# Reading an antibody interface with a DUF7736 domain-containing protein

Target sequence: MMDIQRLRNLTTGILHTDIGHVYEDIEAVTGKNGLMTHMIPNMLKAIEPWLKENVTDERYWNKVFDTEHQGEYSLPQPSESERDLMIQRFQAMPDPLLSQFT

Starting antibody Fv: VH: EVQLVESGGGLVQPGGSLRLSCAASGFTFSLYSMNWVRQAPGKGLEWVGEIMFKAFGDTTHYAESVKGRFTISRDDSKNSLYLQMNSLKTEDTAVYYCARQTHFFGDPDPDPYLKDPWGQGTTVTVSS VL: DIVMTQTPLSLSVTPGQPASISCKSSQSLQYSNGKTFFNWVLQKPGQSPQRLIYEVSNRDSGVPDRFSGSGSGTDFTLKISRVEAEDVGVYYCMQFKSKSTFGQGTKLEIK

This is the structural model for those sequences.
């Protein structure tokens, strides 16, 4: 069970809770440790396809800061193959730090 | 190389307004949260507010002392951070700094992007 | 809001002697994954603040190894093994778990 305000951090891209929850929740979804701040935008993009398959209510995708959307959500644990695909998507994205060196 | 430069400070009367700017260079601005921090004369540092990095770029948070009066915004295309200050009070008199905030630190030595710079500050004086 | 309490607020130290600054937060700054949202910041006389120690114990680039940070949860310590004249300034602990707050500052002076 996952707090809906924390899930909204991931689905909306609008921070509803403490930023530390974003680190915990991305690491829990992907199984990847050591997440750094510069990785977060690409990691959010990498997990989005899986999130859309598993979080289908349009209210989570409305891009709104909504403190009244409260409760718990039963988010399944991604399979090993689903996590591999998230990591492959992440690794295929341009490294945001390398784009500074041209 | 990594640089933050504040501007827009000045003398203003109570009840007035002022807009501060912070120009960033030398790093990928959109990847970082930004803070405004102030320091009243002879006092310590006081956090004013934050605006989150691009993934959360419309999320802002404020200290209770400024909530409802101050608004933080950013323009990632211009590498710029802004603080709009309205209904100013004498207790808002301070040097205002912008500062980059990294929220997680991986290996201790990815050199320039982990060093969170502070600007030189811009002075706001609220006086009759 | 998370309150950060520093002790002492002022230190006068003979060069070559150790110094220790304590910081206590009103709530744990640690998440279940081990991340701790706590930094030390130094403001030298006439300068802007600068980060000194990040995530409890990691020295920023250029910070001498006589500086060490430690602690967990709610209790944090900055130690200087041998104080030098260049270490004068005001030291702030800082949390950034929920909004950001600073301790009151500890002014370090040379005797």
């Amino acid at each position: 069970m996952m707090d809906i305000q924390r899930l909204r951090n991931l689905t909306t891209g609008i921070l509803h809770t403490d930023i530390g929850h974003v680190y915990e929740d991305i690491e829990a979804v992907t199984g990847k440790n050591g997440l750094m701040t510069h990785m977060i935008p690409n990691m959010l993009k990498a997990i989005e396809p899986w999130l859309k398959e598993n979080v289908t209510d349009e209210r989570y995708w409305n891009k709104v800061f909504d403190t009244e959307h409260q409760g718990e959500y039963s988010l399944p644990q991604p399979s090993e193959s689903e996590r591999d695909l998230m990591i492959q998507r992440f690794q295929a994205m341009p490294d945001p730090l390398l784009s500074q060196f041209t | 190389e990594v640089q933050l430069v504040e501007s827009g400070g000045g003398l203003v009367q109570p009840g007035g307004s002022l807009r501060l700017s912070c120009a960033a260079s030398g790093f990928t601005f959109s990847l970082y949260s930004m803070n405004w921090v102030r320091q009243a004369p002879g006092k310590g540092l006081e956090w004013v507010g934050e605006i989150m990095f691009k993934a959360f770029g419309d999320t802002t948070h404020y200290a209770e002392s400024v909530k409802g009066r101050f608004t933080i915004s950013r323009d990632d295309s211009k590498n710029s951070l802004y603080l709009q200050m309205n209904s100013l009070k004498t207790e808002d008199t301070a040097v205002y700094y912008c500062a980059r905030q990294t929220h997680f630190f991986g290996d201790p030595d990815p050199d320039p992007y982990l060093k969170d710079p502070w600007g030189q500050g811009t002075t706001v004086t609220v006086s009759s | 809001d998370i309150v950060m309490t520093q002790t002492p607020l002022s230190l006068s130290v003979t060069p070559g002697q150790p110094a220790s600054i304590s910081c206590k937060s009103s709530q744990s700054l640690q998440y279940s994954n081990g991340k701790t949202f706590f930094n030390w910041v130094l403001q030298k006389p006439g300068q802007s603040p600068q980060r000194l120690i990040y995530e409890v114990s990691n020295r920023d680039s250029g910070v001498p190894d006589r500086f060490s940070g430690s602690g967990s949860g709610t209790d944090f310590t900055l130690k200087i093994s041998r104080v030098e004249a260049e270490d004068v300034g005001v030291y702030y602990c800082m949390q950034f778990k929920s909004k950001s707050t600073f301790g009151q500052g500890t002014k370090l002076e040379i005797k």

The site combines helical surfaces, including target I19–E27, T37–P41 and P96–Q100, with loops around L15 and M36. The heavy chain (HC) covers mostly hydrophobic residues, while the light chain (LC) faces the acidic D18, E24 and E27.

Binder residues carry HC or LC, and unprefixed residues belong to the target. Numbering runs sequentially along each chain. All structures and binding effects here are computed, not measured in a laboratory. Each mutant is built on the running best, initially the starting Fv.

## HC A55L + HC Y113N

Q: Can the HC A55L + HC Y113N mutant out-bind the running best?

A: No, it is predicted to fall short and is set aside. Originally, HC A55 rests against P41 and HC Y113 against L97. The mutant cannot be placed reliably on the target. Leucine may crowd P41, or asparagine may give up hydrophobic contact, but the two effects cannot be separated.

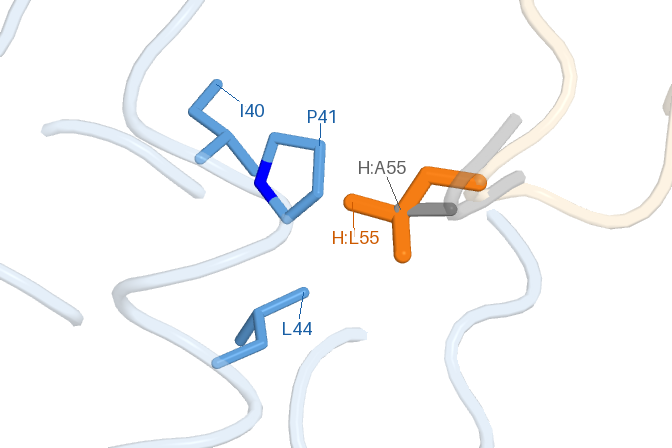
HC A55L is shown with target I40, P41 and L44, with the old side chain gray, the new one orange and target residues blue. Only one of the repeated predictions is pictured each time, with dashes for its possible hydrogen bonds; the text follows the consensus of the predictions, so the two can differ.

## HC G26Y + LC Y31A

Q: Could HC G26Y + LC Y31A cost the binder some of its grip?

A: Yes, the predicted grip loosens greatly, and both edits are dropped. HC G26 only grazes Q100, whereas LC Y31 hydrogen-bonds to D18 and lies against G20, H21 and E24. The mutant yields no dependable complex. Losing that ring is a plausible cause, though neither edit is tested alone.

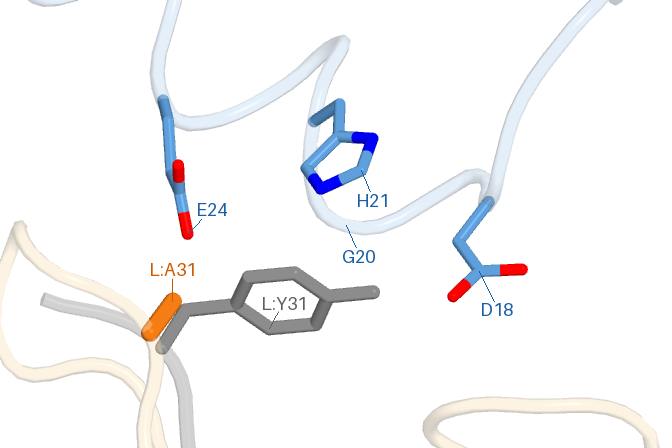
LC Y31A is shown with target D18, G20, H21 and E24.

## HC F104I

Q: Evaluate HC F104I: better binder, worse binder, or equivalent?

A: About equivalent in the prediction, so the running best stands. Phenylalanine contacts Y23 and G34–M36, and its backbone hydrogen-bonds to Y23 and T37. Isoleucine merely brushes L35 and T37, which suggests that the aromatic ring is dispensable.

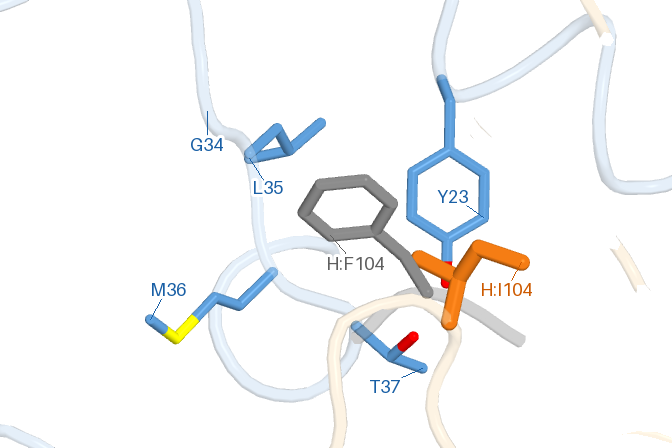
HC F104I is shown with target Y23 and G34–T37.

## LC N33D

Q: Does LC N33D impair binding to the target?

A: Yes, predicted binding is impaired, and asparagine stays. LC N33 sits against E24, but with aspartate the binder's placement becomes uncertain. The two side chains are similar in shape, so repulsion from the acidic helix is the likely explanation.

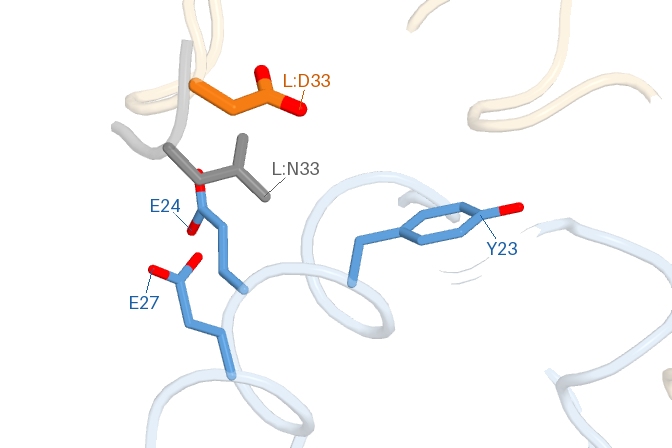
LC N33D is shown with target Y23, E24 and E27.

## HC Y113W + LC S98D

Q: Is HC Y113W + LC S98D an upgrade over the running best?

A: No, it is a large predicted downgrade and is discarded. Beforehand, HC Y113 touches L97 and LC S98 hydrogen-bonds to D18. Afterward, no trustworthy arrangement emerges. Aspartate may repel D18, tryptophan may fit poorly, or both may contribute.

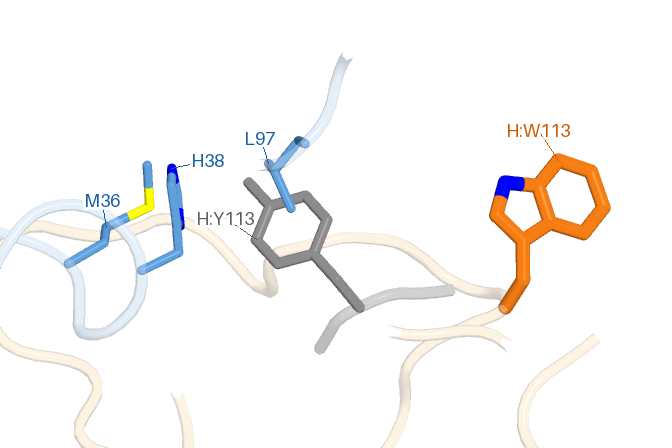
HC Y113W is shown with target M36, H38 and L97, with the mutant laid onto the earlier pose.

## LC K35R

Q: Can the LC K35R mutant out-bind the running best?

A: Yes, it is predicted to, and it becomes the running best. Lysine contacts Y23 and forms a salt bridge with E27, yet arginine holds no consistent contact in this model. Elsewhere, HC P110 gains M36 and H38, while HC Y113 leaves L97. Arginine preserves the positive charge near an acidic surface, but its own contacts do not explain the gain.

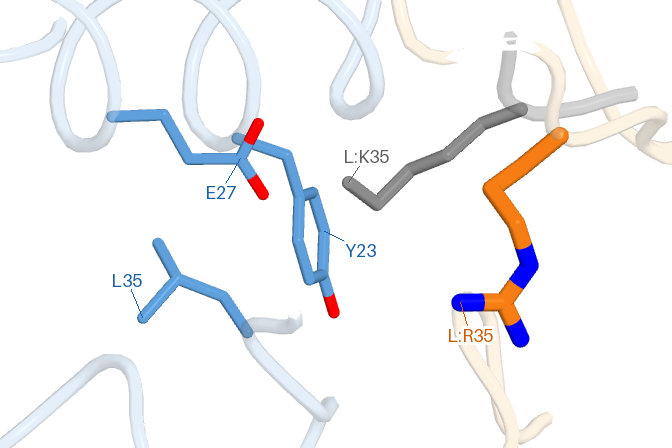
LC K35R is shown with target Y23, E27 and L35.

## HC H103Y + HC F105G

Q: Could HC H103Y + HC F105G cost the binder some of its grip?

A: No, the modelled grip tightens, and both edits carry forward. Tyrosine retains histidine's contacts with I19 and Y23 and its backbone hydrogen bond to T37. Glycine gives up phenylalanine's faint contact with M36.

Nearby, HC D107 gains hydrogen bonds to the backbone of T37 and H38, while HC P110 leaves M36 and H38. A larger ring, a more flexible loop or both could be responsible.

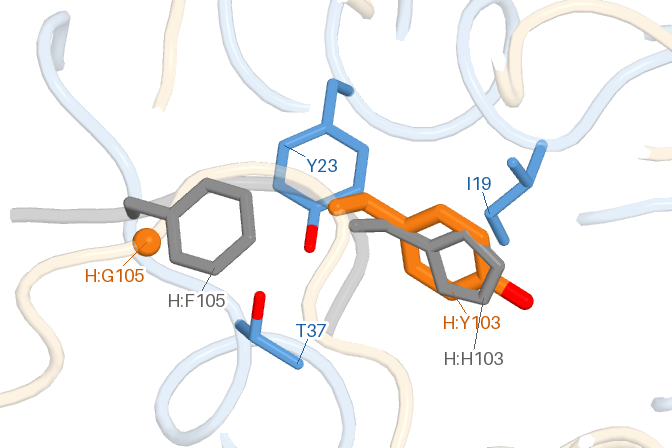
HC H103Y + HC F105G is shown with target I19, Y23 and T37.

## HC T28E

Q: Evaluate HC T28E: better binder, worse binder, or equivalent?

A: Roughly equivalent as computed, so threonine remains. It hydrogen-bonds to Q100 and the backbone of P96, whereas glutamate simply leans on Q100. Those bonds appear to add little, perhaps because water can replace them.

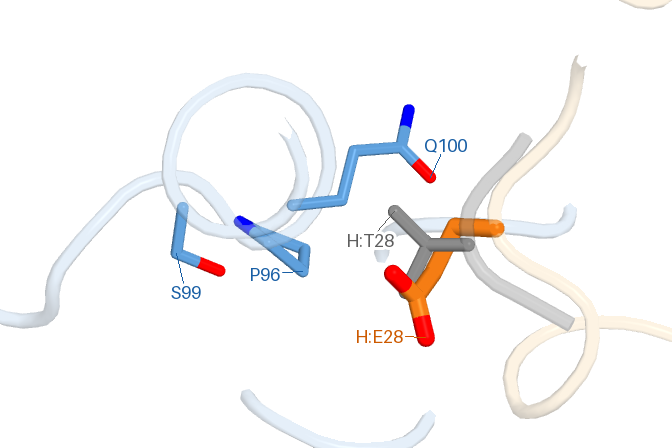
HC T28E is shown with target P96, S99 and Q100.

## LC S98Y

Q: Does LC S98Y impair binding to the target?

A: Yes, predicted binding suffers badly, and the edit is dropped. Serine now only skims D18, as does tyrosine. The losses lie elsewhere: HC Y32 leaves T37, HC F53 leaves P41 and HC F56 leaves L44. The bulky ring may shift the binder, though its local contacts offer no explanation.

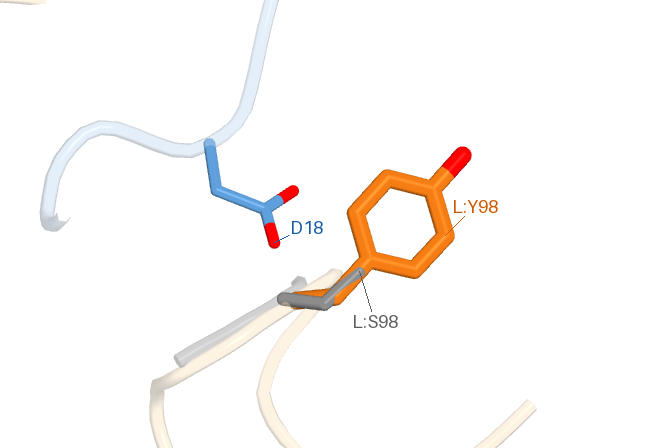
LC S98Y is shown with target D18.

## HC D109W

Q: Is HC D109W an upgrade over the running best?

A: No, the prediction is a steep downgrade, so aspartate stays. It lightly touches Q100 and F101, while tryptophan finds no lasting partner. HC D107 also loses its hydrogen bonds to the backbone of T37 and H38, suggesting that the large ring rearranges the loop.

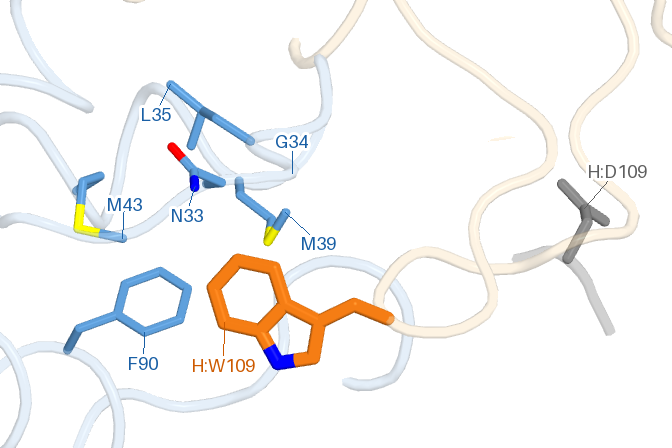
HC D109W is shown with target N33–L35, M39, M43 and F90, with the old binder laid onto the new pose.

## HC Y32M + HC P110V

Q: Can the HC Y32M + HC P110V mutant out-bind the running best?

A: No, it falls short in the prediction and is not kept. Tyrosine's packing against T37 dwindles to methionine's glancing contact with T37 and H38, and valine loses proline's contact with F101. HC L31 gains P41, but HC T102 leaves T37, and the hydrogen bonds from HC T28 to Q100 and HC D107 to T37 disappear. Either edit could be unsettling these loops.

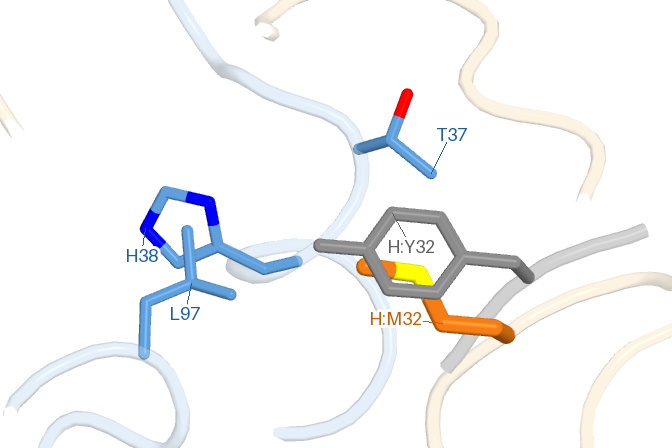
HC Y32M is shown with target T37, H38 and L97.

## HC D107H

Q: Could HC D107H cost the binder some of its grip?

A: Yes, the computed grip loosens, and the running best is unchanged. Aspartate nestles against T37 and H38 and hydrogen-bonds to their backbone, whereas histidine just reaches M36. HC L31 gains P41, while HC P108 loses L97. A compact carboxylate probably accepts backbone hydrogen bonds better here than an imidazole ring.

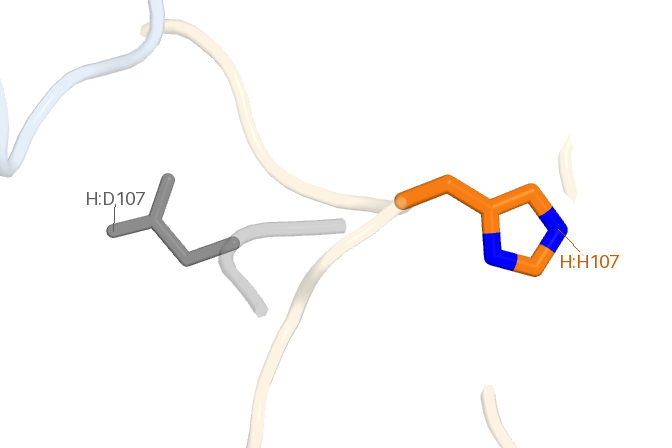
HC D107H is shown with the old binder laid onto the new pose and no target residue near enough to draw.

## LC S32W

Q: Evaluate LC S32W: better binder, worse binder, or equivalent?

A: A much worse binder by prediction, so serine is retained. LC S32 hydrogen-bonds to E24 through both backbone and side chain, while the mutant has no well-defined placement. Tryptophan removes the hydroxyl and probably crowds the helix.

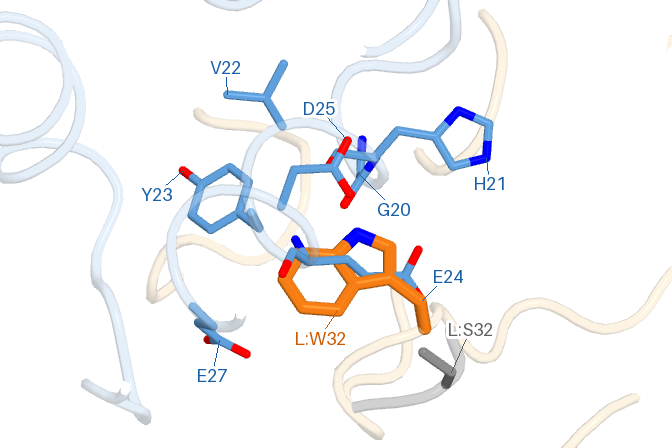
LC S32W is shown with target G20–D25 and E27, with the mutant laid onto the earlier pose.

## HC F104P

Q: Does HC F104P impair binding to the target?

A: No, it improves predicted binding and is kept. In the running best, phenylalanine lies against Y23, and its backbone hydrogen-bonds to T37. Proline only grazes Y23. HC F53 trades P41 for T37, HC Y32 leaves T37 and HC F56 leaves L44.

These contacts do not account for the gain. The earlier isoleucine tie suggests that the aromatic ring is unnecessary, and proline may additionally hold the loop in a useful shape.

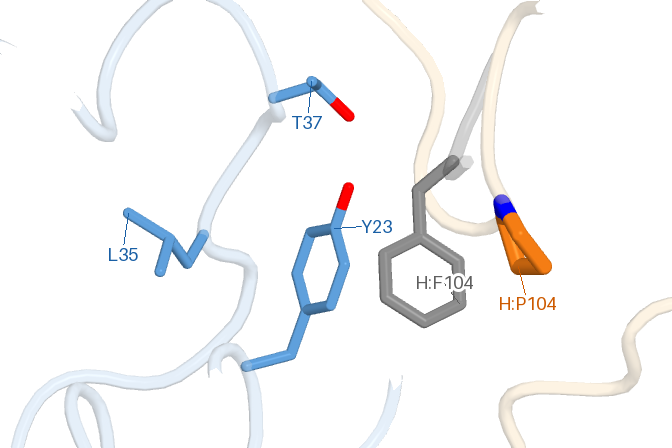
HC F104P is shown with target Y23, L35 and T37.

## The overall best

The best design carries LC K35R + HC H103Y + HC F105G + HC F104P. It is predicted to bind far better than the start, and its interface is modelled with confidence.

Final sequence: VH: EVQLVESGGGLVQPGGSLRLSCAASGFTFSLYSMNWVRQAPGKGLEWVGEIMFKAFGDTTHYAESVKGRFTISRDDSKNSLYLQMNSLKTEDTAVYYCARQTYPGGDPDPDPYLKDPWGQGTTVTVSS VL: DIVMTQTPLSLSVTPGQPASISCKSSQSLQYSNGRTFFNWVLQKPGQSPQRLIYEVSNRDSGVPDRFSGSGSGTDFTLKISRVEAEDVGVYYCMQFKSKSTFGQGTKLEIK

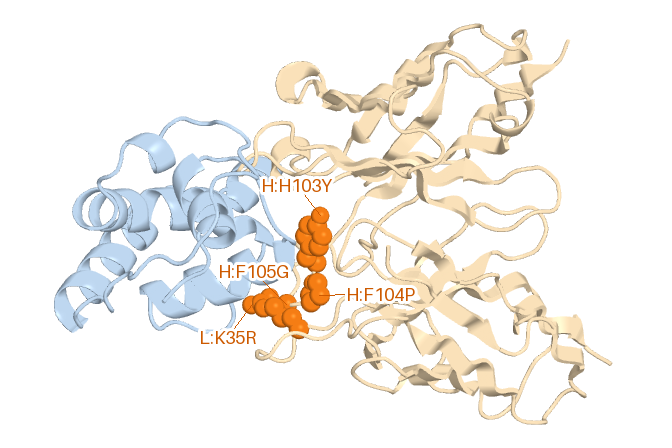
The final complex shows the target in pale blue, the binder in pale orange and side chains that differ from the start as orange spheres.

## What this target wants

The predictions favor hydrophobic and aromatic cover around target L15, I19 and Y23. HC M52, HC F53, HC F56 and HC Y103 supply it, although none is tested alone. HC A55 meets P41, HC L31 meets P96 and L97, and HC P108 meets M36 and H38.

Along the acidic surface, they favor aromatic LC Y31 against the helix, small hydroxyl side chains at LC S32 and LC S98, and positive charge at LC R35. In the final model, that arginine contacts Y23, forms a salt bridge with E27 and hydrogen-bonds to the backbone of L35.

In the third heavy-chain binding loop, shape seems to matter more than bulk. The predictions favor HC P104 alongside the HC Y103 and HC G105 pair. They also favor keeping HC D107 and HC D109, even though neither is a main contact in the final model.

They disfavor added negative charge near E24 and large aromatic replacements for LC S32, LC S98 or HC D109.